# A minibinder against a Clostridia phosphohydrolase

The binder covers a mostly nonpolar patch of a phosphohydrolase from Clostridia, formed by a helix end, its adjoining turn and a separate loop. All structures and effects on binding here are computed estimates, and none has been measured.

Target: MSDNPNEILTWGGVSVDPFSPLPEQIDIRDISHSLSLLCRANGHIDHFYSVAQHCLACEREAAARGLGKRIRLYCLLHDASECYISDLIRPIKRRFPLYSEGESRLQQVIFQALGAGQPNPDEWQQVGEIDDCMLYHEFSLLRGIHLFDREPVRFAPLTCEFEQPAAVEAKYLEQYHILSGR

Starting binder, 67 residues: MTVEELKALLAETFERVRRRKRAAGASEADEERDLEAYANFLAFLAEQSPEDQREALRTMIRRLERQ

A model of the two together, with the target as the first chain:
């Protein structure tokens, strides 16, 4: 165990302070493993659907919209910080600005370490639009509710069926290598 | 419509929109981005079942027609 109280120990055995990470501490295998075991929506859905499944769905939707590997990679990685700090729901997060600041820095280091570069504002907006689209359809499928009045157009098939975490982990990692060239 | 008929309709629709955008002042860079997106969409289609291909094609044609 690390002597530093601010560090966590990752699945791959890396000691890292999530709010002061170094690029060499970021490992895609830790990310794929962790995200395949983290449930969306704090579990307020009818069966297990992982953060990794959500990210894969976002990436497929980007592909279906004709977007290039750069945007697809941002979609795949957009929630990767949750590997290190979990997701904090917005009503709580807004009261902890240091968490939001640390999350942003961590995500920047993740993008750098994993060869994605940094999205410009237009690229990040596209990722957000896809994320909102997938959020709507996931809640429709997993909860039977409609989060917004206007249904976003979805190009890619989406079922949100349960998938074994190990299978999702493998898909996530494979897709990362395809998109990043690494 | 068959996948091939929908692909032909998509190609026709894309070219009509491309010509309209050019007449409206679209740059060469704008056209290159649209052509790249078109090629990427076709690569995505190749990985889908025929039923999913038809649905994606209808959706893309409708999107282009609104432009």
């Amino acid at each position: 165990m690390s002597d530093n109280p601010n560090e966590i120990l990752t699945w791959g055995g890396v000691s890292v302070d999530p709010f002061s990470p170094l690029p060499e501490q970021i490992d895609i295998r830790d990310i794929s493993h962790s995200l395949s075991l983290l449930c969306r929506a704090n579990g307020h859905i009818d069966h297990f659907y992982s953060v990794a499944q959500h990210c894969l769905a976002c990436e497929r939707e980007a592909a279906a919209r004709g977007l290039g590997k750069r945007i697809r990679l941002y979609c795949l990685l957009h929630d990767a910080s949750e590997c290190y700090i979990s997701d904090l729901i917005r009503p709580i997060k807004r009261r902890f600005p240091l968490y939001s600041e640390g999350e942003s820095r961590l995500q920047q280091v993740i993008f750098q370490a994993l060869g994605a570069g940094q999205p410009n504002p237009d690229e990040w907006q596209q990722v957000g639009e896809i994320d909102d689209c997938m959020l709507y359809h996931e809640f429709s499928l997993l909860r039977g509710i409609h989060l917004f009045d206007r249904e976003p157009v979805r190009f890619a098939p989406l079922t949100c069926e349960f998938e074994q975490p190990a299978a999702v982990e493998a898909k996530y990692l494979e897709q990362y290598h395809i998109l990043s060239g690494r | 419509m068959t996948v091939e008929e929908l692909k032909a309709l998509l190609a026709e629709t894309f070219e009509r929109v491309r010509r309209r955008k050019r007449a409206a002042g679209a740059s060469e860079a704008d056209e290159e981005r649209d052509l790249e997106a078109y090629a990427n969409f076709l690569a995505f289609l190749a990985e889908q079942s025929p039923e999913d291909q038809r649905e994606a094609l209808r959706t893309m044609i409708r999107r282009l027609e609104r432009q």

Each mutant is built on and compared with the working design, the best so far.

## 1. Phe44Gln

Binder Phe44, in helix 2, rests against target Ala63, Ala64 and Ala156. What does glutamine do there?

Result: Predicted affinity falls sharply, and no reliable complex emerges. A polar amide probably covers these alanine methyl groups poorly.

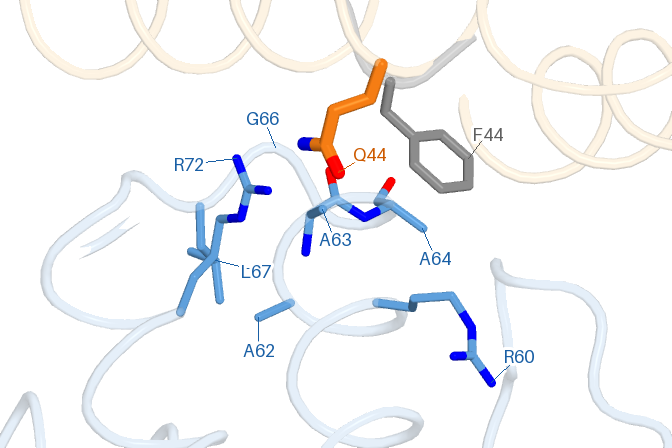
Phe44Gln overlaid on the earlier pose near target Ala63 and Ala64, with the old side chain gray, the new orange and target residues blue. Dashes in these pictures mark polar contacts in a single prediction; the text goes by what most predictions agree on, which may be fewer bonds.

## 2. Asn40His

In helix 2, binder Asn40 touches target Gly66 and hydrogen-bonds to its backbone. How does histidine compare?

Result: Predicted affinity is far lower, with the binder's placement uncertain. The ring may not reproduce the amide's hydrogen-bond geometry.

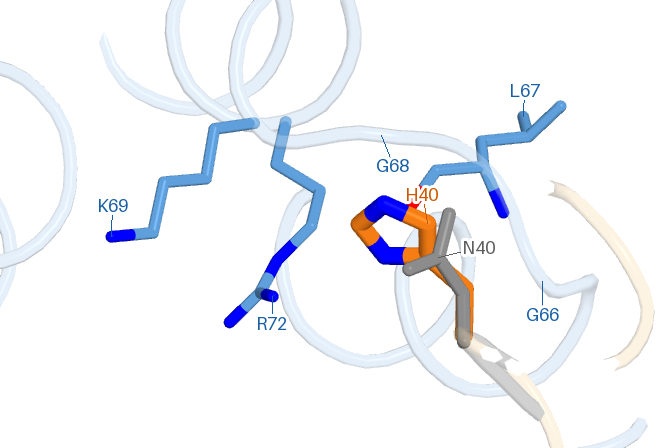
Asn40His overlaid on the earlier pose near target Gly66 and Leu67.

## 3. Phe44Ile and Arg63Leu

Binder Phe44 covers the target alanines, while binder Arg63, in helix 3, meets target Phe155. What if both become branched hydrocarbons?

Result: Predicted affinity falls steeply, leaving no trustworthy pose. Both replacements may lack reach, but their effects cannot be separated.

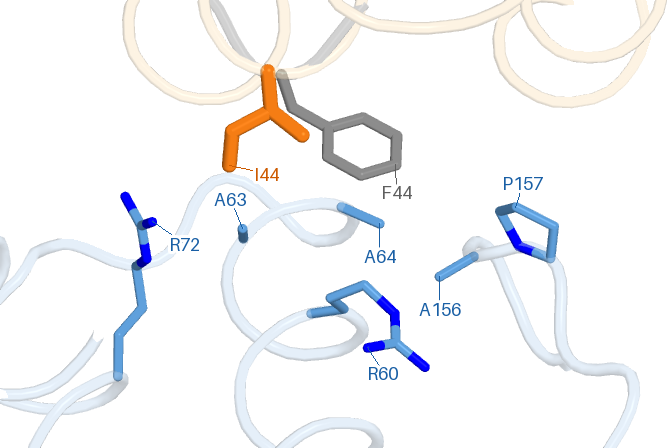
Phe44Ile overlaid on the earlier pose near target Ala63, Ala64 and Ala156.

## 4. Phe44Met

How does flexible, nonpolar methionine compare with binder Phe44 against the same alanines?

Result: Again predicted affinity is much lower and the pose unresolved. Hydrophobicity alone seems insufficient, suggesting that the broad, rigid ring matters.

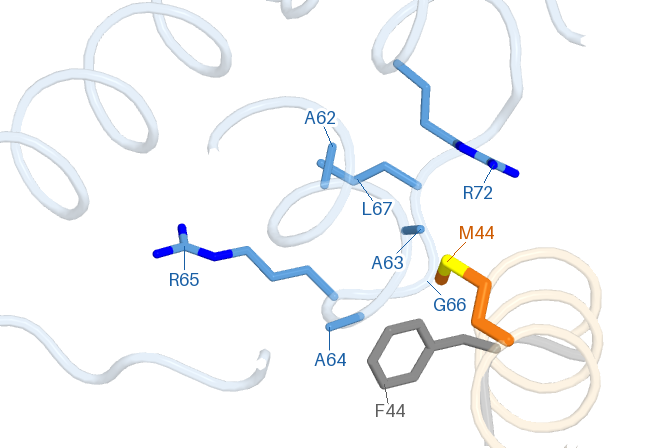
Phe44Met overlaid on the earlier pose near target Ala63 and Ala64.

## 5. Thr59Met

Binder Thr59, in helix 3, lies against target Phe155. What does a longer side chain do?

Result: Predicted affinity falls. Methionine still touches Phe155, so the contacts leave the loss unexplained.

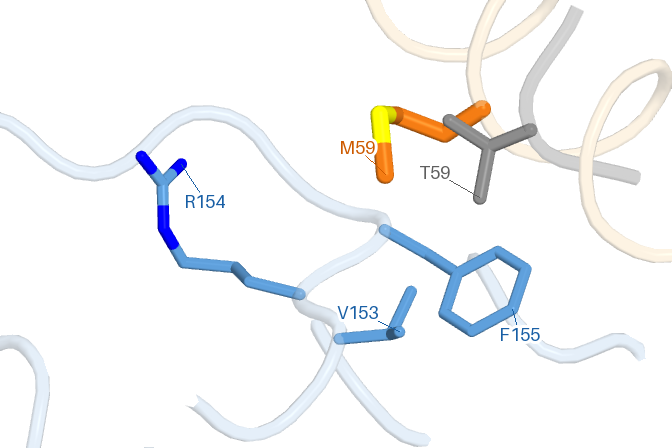
Thr59Met beside target Arg154 and Phe155.

## 6. Ala46Leu and Thr59Phe

Binder Ala46, in helix 2, has no lasting target contact, while Thr59 touches target Phe155. What follows from enlarging both?

Result: This mutant's predicted affinity is far lower, and it has no dependable pose. Added bulk might disturb the binder's helices or the interface, and either mutation could be responsible.

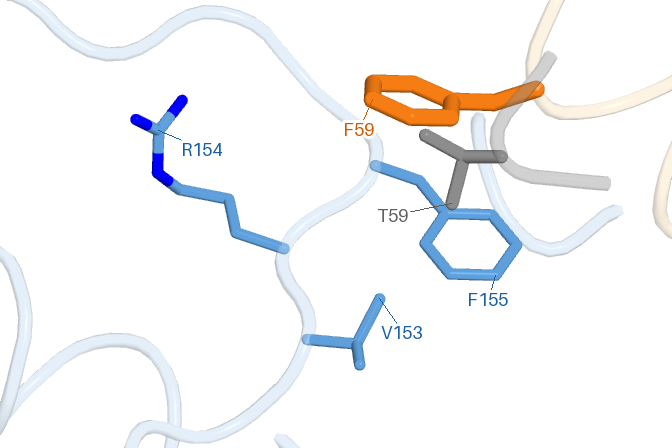
Thr59Phe with target Val153, Arg154 and Phe155.

## 7. Asp52Met and Thr59Phe

In helix 3, binder Asp52 contacts target Pro157, and Thr59 contacts target Phe155. What if both turn hydrophobic?

Result: Predicted affinity is lower, and the binder shifts. Phe59 spreads across target Arg154, Phe155, Ala156 and Pro157, while Met52 only grazes Pro157. Binder Ala56 reaches Pro157 and binder Glu47 forms a salt bridge with target Arg72, but Asn40 loses its hydrogen bond to Gly66. That loss may outweigh the new contacts.

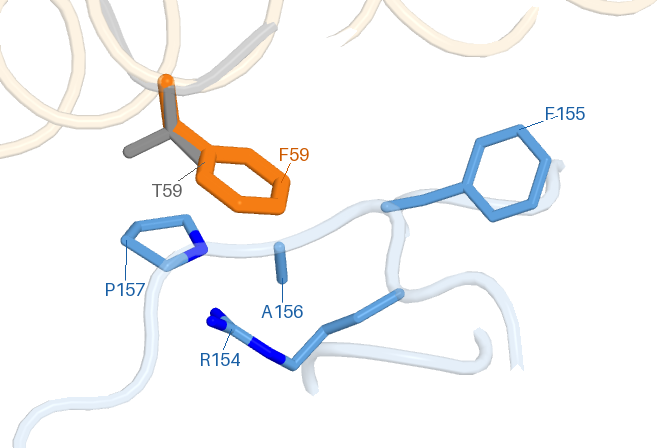
Thr59Phe along target Arg154 to Pro157, with the old binder overlaid on the new pose.

## 8. Arg63Tyr

Binder Arg63 leans on target Phe155. How does tyrosine fare there?

Result: Predicted affinity rises greatly, and this mutant becomes the working design. Tyr63 keeps the Phe155 contact, and binder Ala37 now meets target Gly66. A rigid aromatic ring plausibly fits against Phe155 better than a flexible, charged chain.

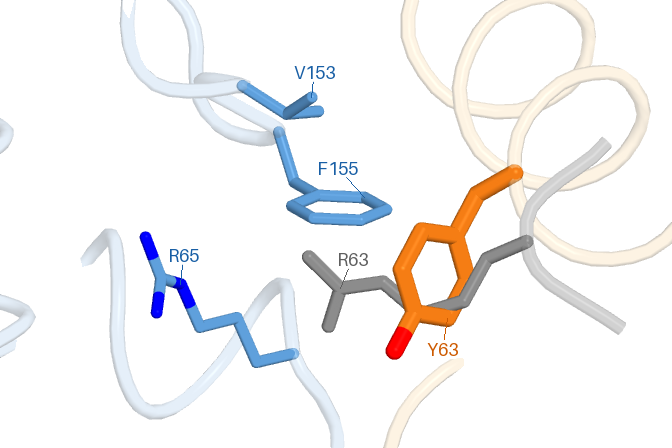
Arg63Tyr near target Arg65, Val153 and Phe155.

## 9. Ala37Lys and Ala43Glu

In helix 2, binder Ala37 touches target Gly66, while Ala43 has no consistent target partner. What happens when both become charged?

Result: Predicted affinity is higher, so both mutations are kept. Lys37 still touches Gly66, and Glu43 makes no regular target contact. The contacts do not explain the gain, and neither mutation can be credited alone.

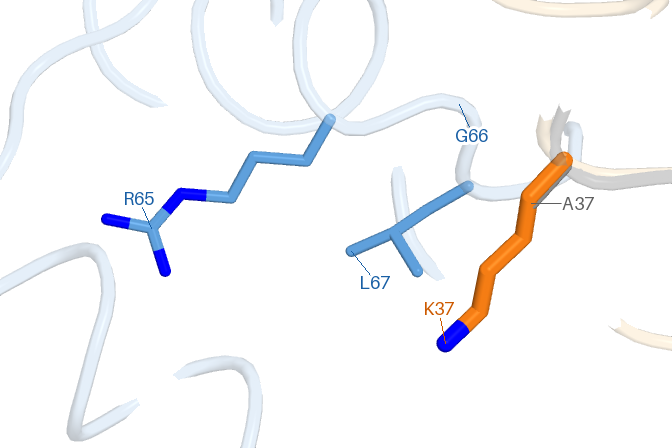
Ala37Lys beside target Arg65, Gly66 and Leu67.

## 10. Asn40Glu

Binder Asn40 still hydrogen-bonds to the backbone of target Gly66. What does glutamate change?

Result: There is a large fall in predicted affinity. Glu40 touches Gly66 without the hydrogen bond. Unlike an amide, a carboxylate cannot donate to a backbone carbonyl, which may be the problem.

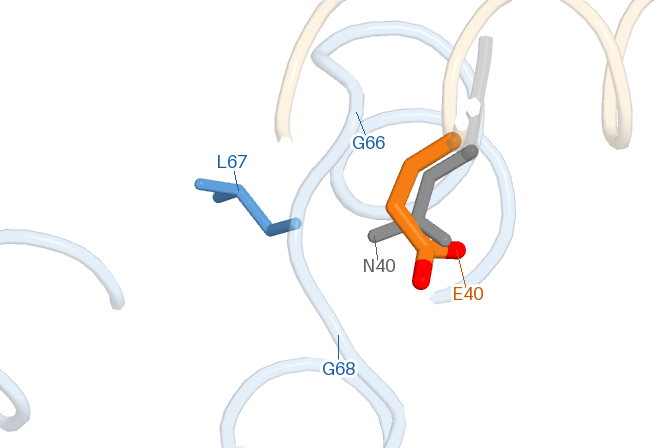
Asn40Glu beside target Gly66, Leu67 and Gly68.

## 11. Ala26Asp

Binder Ala26 sits in a loop without sustained target contact. What does a negative charge do here?

Result: Predicted affinity is essentially unchanged, and the mutation is not kept. Asp26 also stays off the target, which likely explains the indifference.

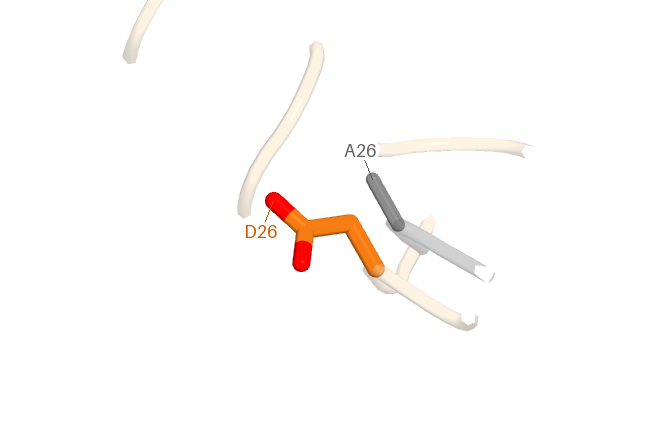
Ala26Asp, with no target residue near enough to draw.

## 12. Asn40Leu

Leucine is close in size to binder Asn40, which hydrogen-bonds to target Gly66. How does it compare?

Result: Predicted affinity falls. Leu40 keeps touching Gly66 but cannot form the bond, suggesting that filling the space is not enough.

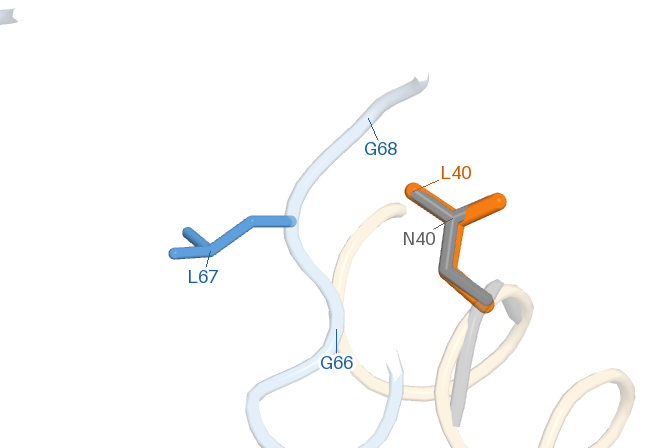
Asn40Leu beside target Gly66, Leu67 and Gly68.

## 13. Thr59Leu

Binder Thr59 still lies against target Phe155. What does leucine do in its place?

Result: Predicted affinity rises, and Leu59 joins the working design, still touching Phe155. Elsewhere, binder Phe41 reaches target Ala64, binder Phe44 trades target Ala156 for Arg60, and binder Gln48 hydrogen-bonds to that arginine. Compact, helix-friendly leucine may seat the binder better than methionine or phenylalanine, although those were tried before Tyr63 was present.

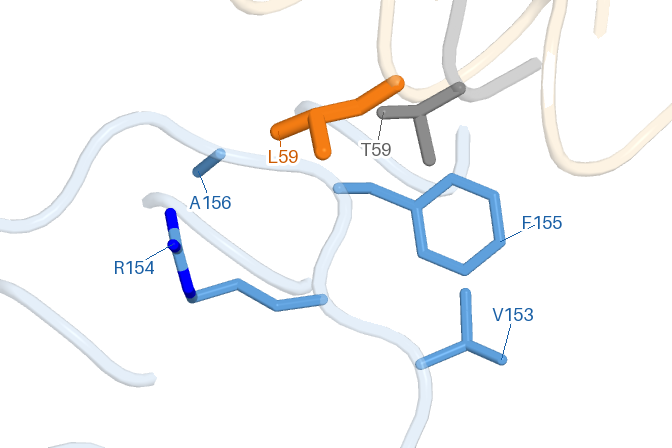
Thr59Leu near target Arg154, Phe155 and Ala156.

## 14. Asn40Gly and Phe44Ile

Binder Asn40 bonds to target Gly66, and Phe44 now covers target Arg60, Ala63 and Ala64. What if both shrink?

Result: Predicted affinity is far lower, with no credible pose. Losing both amide and ring fits the earlier losses at these positions, though each one's share is unknown.

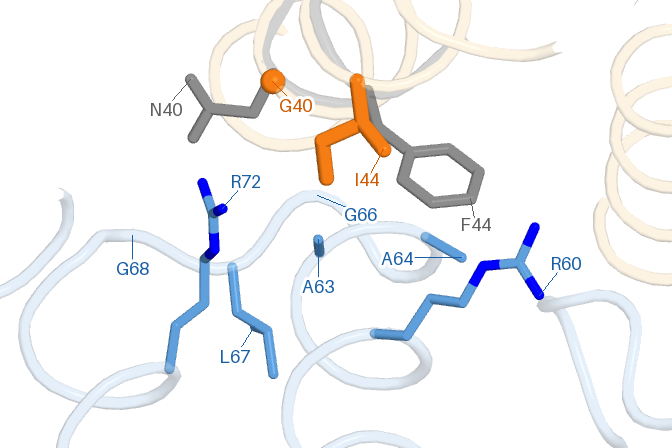
Asn40Gly and Phe44Ile overlaid on the earlier pose near target Arg60, Ala63, Ala64 and Gly66.

## 15. Gln48Lys

From a binder loop, Gln48 hydrogen-bonds to target Arg60. How does lysine fare?

Result: Predicted affinity falls heavily. Lys48 scarcely reaches Arg60, which also loses its contact with binder Phe44 and its salt bridge with binder Asp52. Repulsion between the positive charges probably unsettles this cluster.

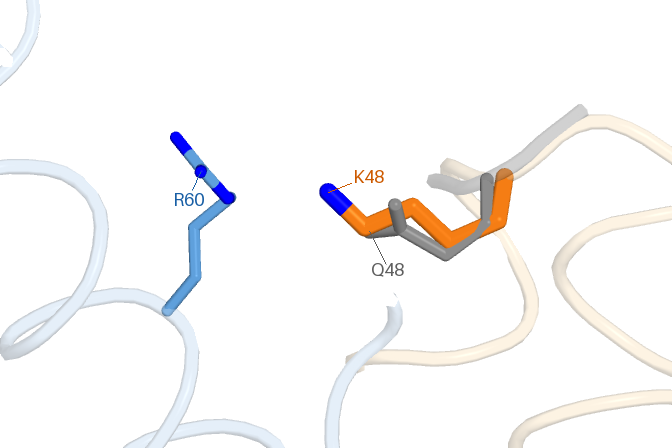
Gln48Lys beside target Arg60.

## What this target wants

The best design is mutant 13, carrying Ala37Lys, Ala43Glu, Thr59Leu and Arg63Tyr. Its predicted affinity is far higher than the starting binder's, and its interface is modelled with confidence.

Final binder: MTVEELKALLAETFERVRRRKRAAGASEADEERDLEKYANFLEFLAEQSPEDQREALRLMIRYLERQ

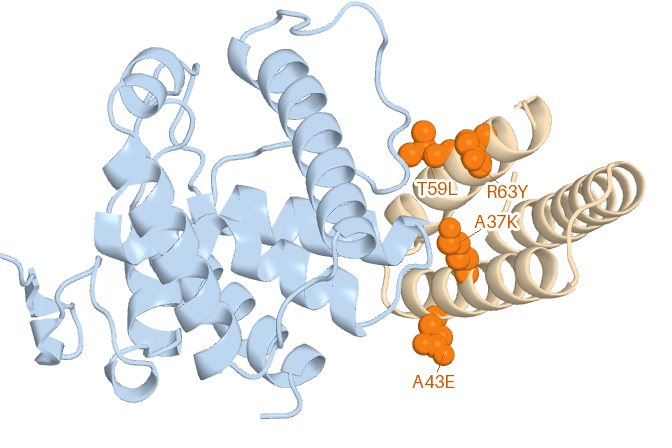
The final complex, with the target pale blue, the binder pale orange and mutated side chains as orange spheres.

On helix 2, the predictions favor asparagine at binder position 40, bonded to the target's Gly66 backbone, and phenylalanine at 44, covering target Arg60, Ala63 and Ala64. Binder Lys37 and Phe41 add neighboring contacts.

Around target Phe155, they favor an aromatic side chain at binder position 63 and leucine at 59, alongside the untested binder Met60. The target's arginines take neutral polar or acidic partners: binder Gln48 and Asp52 meet Arg60, and binder Glu55 pairs with Arg154. Both acids also touch target Pro157.

The predictions argue against replacing binder Asn40 or Phe44, placing a positive charge at 48, or using methionine at 59. Phenylalanine at 59 is also suspect, though it was tried only alongside other mutations.